Target, ribonuclease VapC from an unclassified Microbacterium: MIVIDVNVLVAAFRQDHPHHEIAHTWLGQALGGFDDVVIPDAVWTGFLRIVTLRGAFAVPSTLDEASDFIRVVVAAPAYLTAAPFTESATRLVALCQESDSTGNLVPDAYIASVALGYDCPVATFDRDFRRFDGVRVVTPST

Starting nanobody (VHH): QVQLVETGGGLVQPGGSLRLSCTASGFDYETLPYTWYRQAPGKQRELVAVIFDEFGMTNYTDSVRGRFTISRDNTKNMVYLQMNSLKPEDTAVYYCNVKRDFSWGQGTQVTVSS

Here is the predicted structure of the unmutated complex.
Amino acid sequence: MIVIDVNVLVAAFRQDHPHHEIAHTWLGQALGGFDDVVIPDAVWTGFLRIVTLRGAFAVPSTLDEASDFIRVVVAAPAYLTAAPFTESATRLVALCQESDSTGNLVPDAYIASVALGYDCPVATFDRDFRRFDGVRVVTPST
Amino acid sequence: QVQLVETGGGLVQPGGSLRLSCTASGFDYETLPYTWYRQAPGKQRELVAVIFDEFGMTNYTDSVRGRFTISRDNTKNMVYLQMNSLKPEDTAVYYCNVKRDFSWGQGTQVTVSS
């Protein structure tokens, strides 16, 4: 079981992303594998925001392009929609306090809290995930 | 609704070969993954093989790797499982599916008997 961070989905989707080939290959292997791949709804919200945002890429993605990618990913045999955890808001705040995570770091803390709830690693290109005690990090690689 | 039809099962001797076919109807499947599962008597259904054209990947459970080949013909909307070097432990009902939680077809019986 592994939780996917937003930056892995963005890289796998955007051909002009520096990590595209690594992320696309790695994500395909994970989604076609035998271990569950967890993508919380909040991660999909972050994905949609980033890929359609003017200024994030030379040409923003359309909603149709993003929707086609989402449809393919959620059809994968390994895909698992994250279920809400009991006391998830309290656990998120506690994790933010322990890691001194505020503002733009709160979405990372949320992803870390889901990974802790499942007792599984986070797949991410962001090494700053190591700030969350007890969170294991996997960086996609060939 | 989407329907999955498995065909090509039968009785074969150990070391023999079979080719299973999966037809999906009801909407466009070109980008979706296809999976083969099998269920032996008294056992849980297990994943056998995956084809996921969007990512250019195939995968197999270890017990069939090198013996089974999954393939796809988009012009016929068909997915195949070529099963070579069949063993008695391959005896099962074989199912195809396009999504982990999707409805199951009737499957096709494969019997490998000495």

The site spanned two helical stretches of the target, His24–Gly32 and Phe69–Ala75, and the loops following them. The starting nanobody met this largely nonpolar surface with its three CDR loops and some framework residues. Numbering is sequential along each chain, not by an antibody scheme. All structures and outcomes here were computed, not measured. Each variant was made from, and compared with, the best design so far, called the incumbent, and mutations always refer to the nanobody.

Leu32→Tyr/Glu54→Leu ranked better than the starting design. In CDR1, Leu32 had only grazed the target's Arg71 and Ala75, whereas the tyrosine lay against both and against Val72. In CDR2, Leu54 kept the glutamate's contact with target Val72, reached Phe69 and made a backbone hydrogen bond to His24. Fuller nonpolar packing probably outweighed the loss of the hydrogen bond from nanobody Thr31 to Arg71. Both mutations were carried forward.

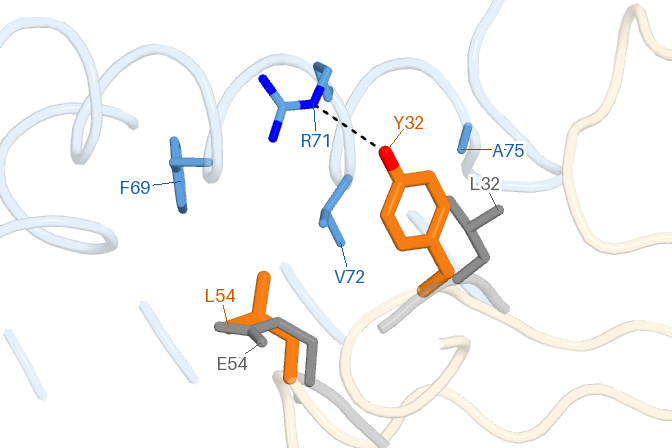
Leu32→Tyr/Glu54→Leu beside target Phe69, Arg71, Val72 and Ala75, with old side chains gray, new ones orange and target residues blue. Here and below, any dashes link polar atoms that lie close in one sampled model; the text goes by what most predictions agree on, which may be fewer bonds.

Val50→Tyr/Phe55→Ser ranked far worse, and no reliable binding pose emerged. In CDR2, Val50 had touched the target's Gly32 and Pro77, while Phe55 had covered His24, Leu27, Gly28 and Leu31. Serine could hardly replace that ring, and tyrosine may have been too bulky at 50.

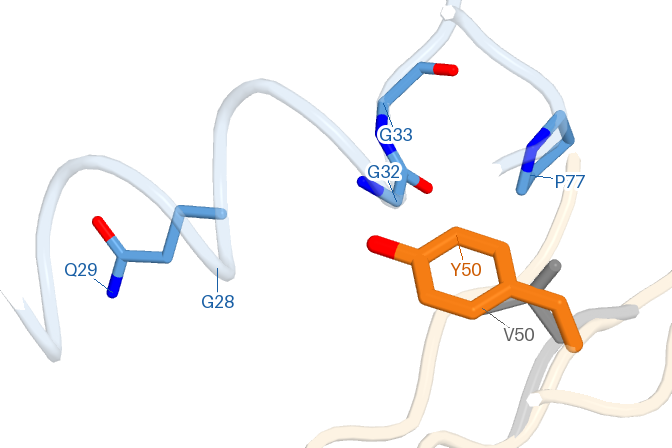
Val50→Tyr, laid onto the incumbent's pose, near target Gly32 and Pro77.

Tyr32→Lys/Leu54→Lys came out far behind, with its placement on the target uncertain. Both mutations put positive charge where uncharged side chains had covered target Val72. Burying charge is costly, and the target's Arg71 may also have repelled Lys32.

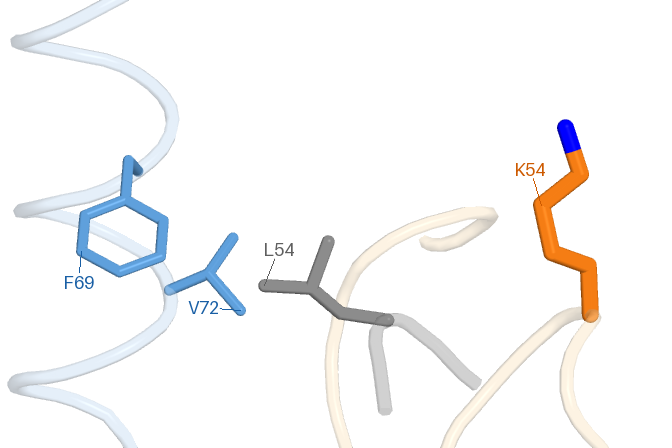
Leu54→Lys, superimposed on the incumbent's pose, beside target Phe69 and Val72.

Tyr32→Asp/Pro33→Ile underperformed heavily in silico and gave no trustworthy pose. Aspartate might have paired with target Arg71, but lacked the ring that had covered Val72 and Ala75. Replacing Pro33, which had rested on the target's Ala75 and Pro77, may also have loosened CDR1.

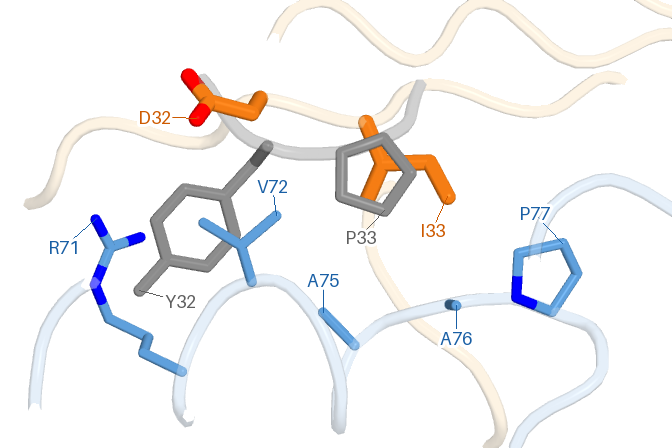
Tyr32→Asp/Pro33→Ile with target Arg71, Val72, Ala75, Ala76 and Pro77.

Phe52→Met/Phe55→Tyr was predicted to bind far more weakly, with no dependable pose, although both mutations were chemically modest. Phe52, in CDR2, had lain against the target's Leu31, Val72 and Ala76. Methionine gave up its rigid, flat surface, while the hydroxyl of Tyr55 may have found no room or partner near target Leu27 and Leu31.

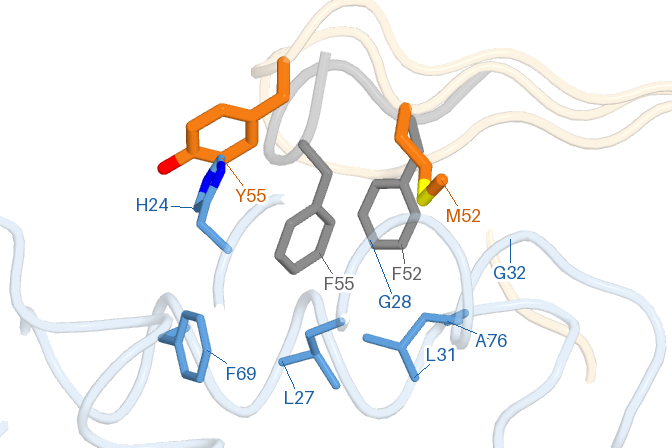
Phe52→Met/Phe55→Tyr, laid onto the incumbent's pose, near target His24, Leu27, Leu31 and Ala76.

Tyr32→Leu/Val50→Glu fell far behind, and the prediction could not place it with confidence. Leucine at 32 had been compatible with a pose in the starting design, so suspicion fell more on Glu50, which brought a charge to where valine had met the target's Gly32 and Pro77.

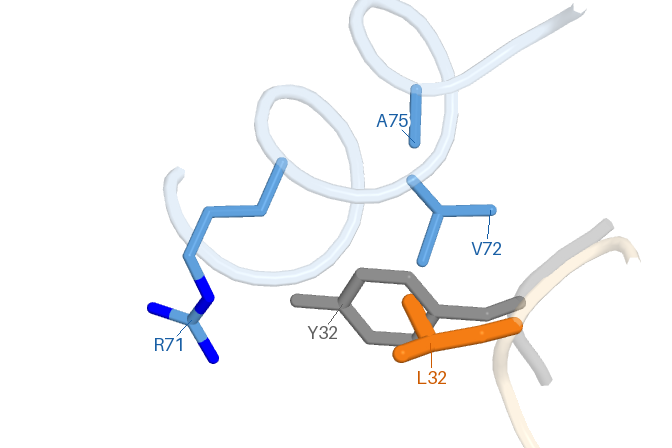
Tyr32→Leu, superimposed on the incumbent's pose, beside target Arg71, Val72 and Ala75.

Phe52→Val/Phe55→Thr ranked much worse and had no convincing pose. The two rings had spanned the target's helices from His24 to Val72, and short, branched side chains presumably could not fill that space.

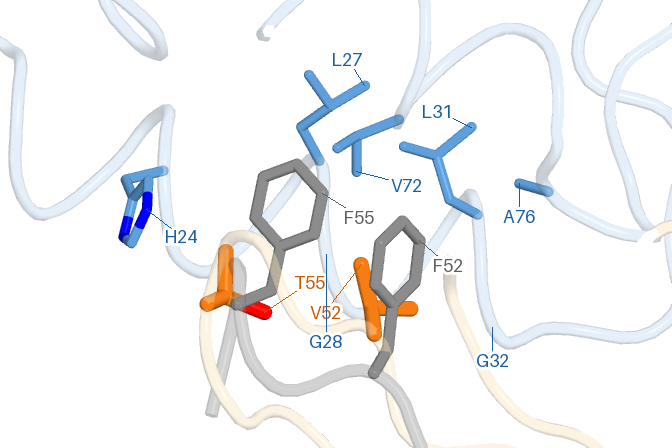
Phe52→Val/Phe55→Thr with target His24, Leu27, Leu31, Val72 and Ala76.

Pro33→Met/Arg100→Trp also underperformed by a wide margin, leaving the binding mode in doubt. Arg100, in CDR3, had hydrogen-bonded to the target backbone at Pro77 and Tyr79. Tryptophan is bulkier and a more limited donor, and methionine lacked proline's restraint on CDR1. Either could have been responsible.

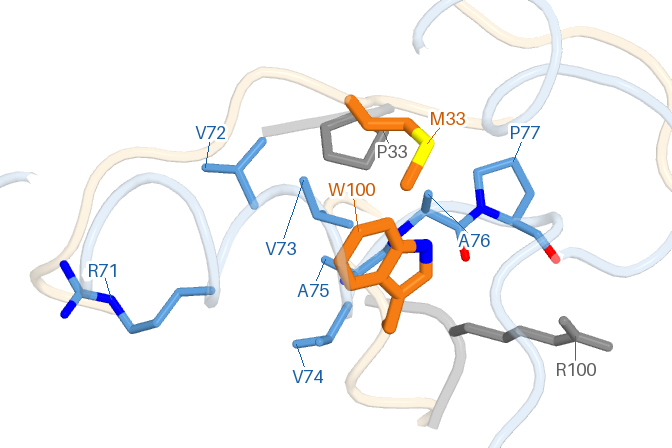
Pro33→Met/Arg100→Trp, laid onto the incumbent's pose, along target Arg71 to Pro77.

Lys99→Asn/Arg100→Lys was predicted to bind far more tightly. Asn99 touched target Ala75, as the lysine had. Lys100 kept a hydrogen bond to the target's Tyr79 backbone, gave up the one to Pro77, and added one to Thr81 and a main-chain pairing with Ala75. It also packed along Ala76, Pro77 and Tyr79, though nanobody Val50 lost touch with Pro77. The slimmer lysine seemed to let CDR3 settle against this loop, but its effect could not be separated from that of Asn99. This variant became the incumbent.

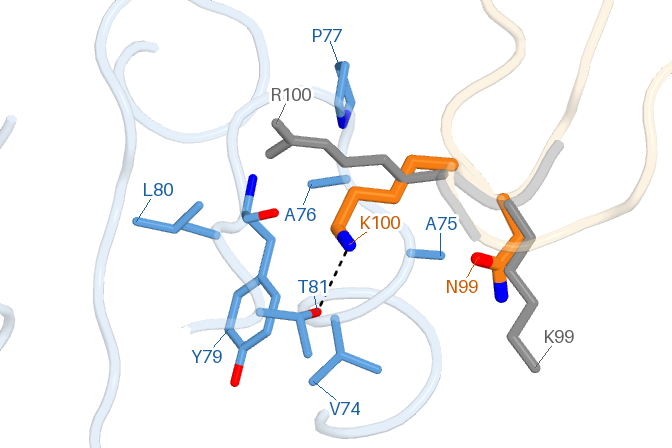
Lys99→Asn/Arg100→Lys with target Ala75, Ala76, Pro77, Tyr79 and Thr81.

Pro33→Ala/Phe52→Leu came out far behind the new incumbent. Proline had touched the target's Ala75, Ala76 and Pro77, but alanine reached only Ala75. Leu52 kept Ala76 and traded Val72 for Leu31. Despite some new contacts elsewhere, nanobody Tyr32 left Ala75, and Lys100 lost both its main-chain bond there and its packing on Pro77. The smaller residues apparently unseated their neighbors.

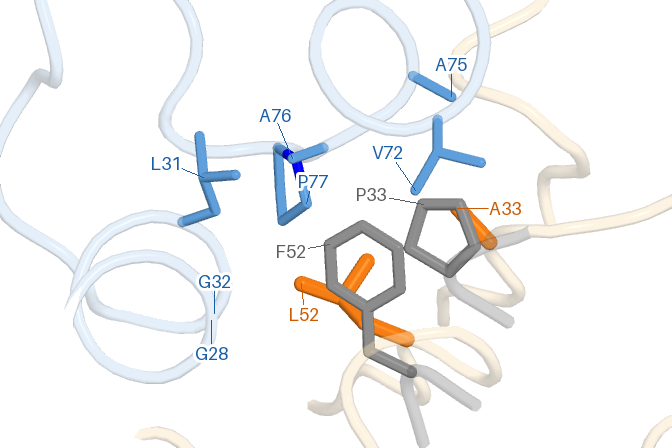
Pro33→Ala/Phe52→Leu near target Leu31, Val72, Ala75, Ala76 and Pro77.

Asp53→Thr/Met57→Val ranked about level with the incumbent and was not kept. Neither residue at 53 made a lasting contact with the target. Met57, in CDR2, had lain over the target's Gly28 and Gly32, and valine shifted to Gly28 and Gln29, seemingly an even trade in this pairing.

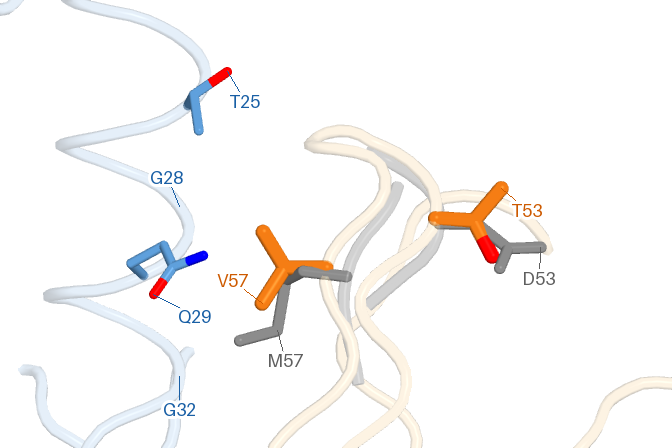
Asp53→Thr/Met57→Val beside target Gly28, Gln29 and Gly32.

Pro33→Ala/Met57→Val was predicted to bind more weakly. Val57 made the same shift, and Ala33 only brushed the target's Ala75 to Pro77. Nanobody Thr35 and Val50 picked up Pro77, but Leu54 lost its hydrogen bond to His24 and its contact with Phe69. This suggested that proline helped seat the wider interface.

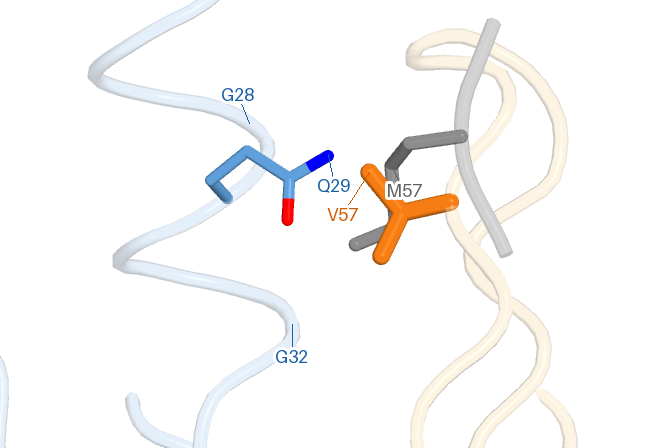
Met57→Val with target Gly28, Gln29 and Gly32.

Phe52→Leu/Leu54→Ala ranked far worse. Leu52 touched target Leu31 in place of Val72 and Ala76. Ala54 retained Val72 and the backbone bond to His24, which needs no particular side chain, but fell short of Phe69. Nanobody Lys100 again lost its main-chain bond to Ala75, so thinning CDR2 appeared to disturb CDR3 as well.

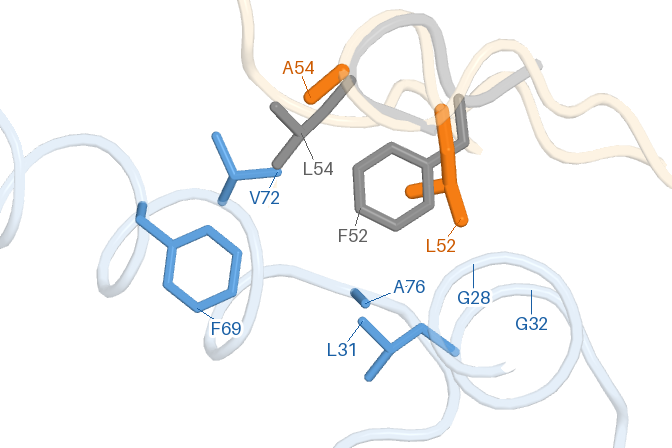
Phe52→Leu/Leu54→Ala near target Leu31, Phe69, Val72 and Ala76.

Glu30→Asp/Met57→Val underperformed the incumbent. Position 30, in CDR1, had no steady target contact with either side chain. Val57 again exchanged target Gly32 for Gln29, and nanobody Thr35 gained Pro77. Since the same valine had appeared in a level variant, the contacts did not explain the drop.

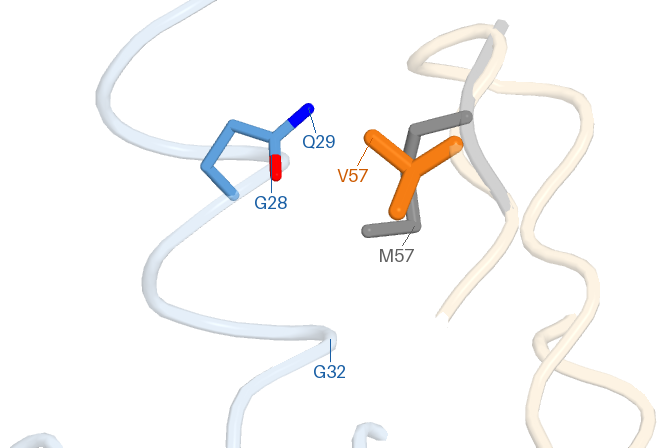
Met57→Val against target Gly28, Gln29 and Gly32.

Phe52→Leu/Met57→Val came out behind in the prediction. Leu52 left the target's Val72 and Ala76 for Leu31, and Val57 shifted as before. Nanobody Tyr32 lost Val72, and Pro33 lost Ala76 and Pro77. New contacts to Pro77 from Thr35, Val50 and Lys100 apparently did not compensate for the looser CDR1.

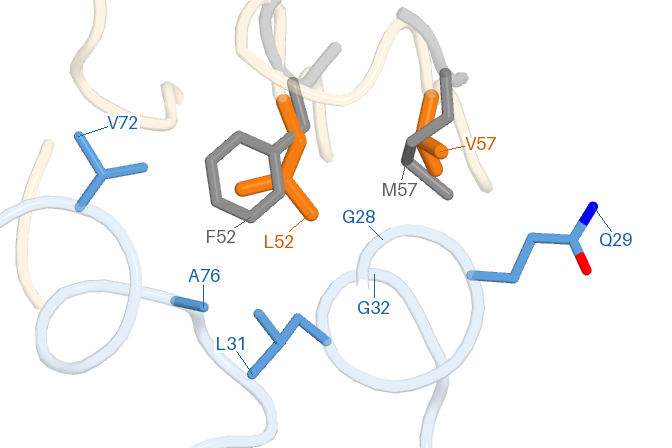
Phe52→Leu/Met57→Val with target Gly28, Gln29, Leu31, Val72 and Ala76.

The best design overall carried Leu32→Tyr/Glu54→Leu/Lys99→Asn/Arg100→Lys. It ranked far better than the start, and its interface was predicted with confidence.

Its sequence: QVQLVETGGGLVQPGGSLRLSCTASGFDYETYPYTWYRQAPGKQRELVAVIFDLFGMTNYTDSVRGRFTISRDNTKNMVYLQMNSLKPEDTAVYYCNVNKDFSWGQGTQVTVSS

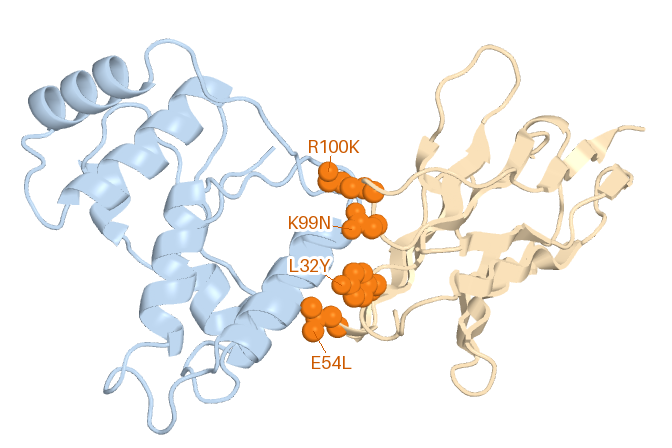
The final complex, with the target pale blue, the nanobody pale orange and side chains that differ from the start as orange spheres.

Because mutations came in pairs, the preferences at single positions remained inferences. Over the target's helices, the predictions favored large nonpolar or aromatic nanobody side chains: Phe55 on the His24–Leu31 stretch, Phe52 on Val72 and Ala76, Leu54 on Phe69 and Val72, and Tyr32 on Val72 and Ala75. Along the target's Ala75–Thr81 segment, they favored a rigid Pro33 and a slender hydrogen-bond donor, Lys100, with Asn99 beside it. Nanobody Val50, Met57 and Asn59 met target Gly32, and framework Leu47 and Thr61 covered Phe34. Valine at 57 never came out ahead.

The predictions argued against replacing either CDR2 phenylalanine, even conservatively, or giving up Pro33. They also disfavored variants with charge at 32, 50 or 54, a small residue at 54, or a bulky ring at 50 or 100.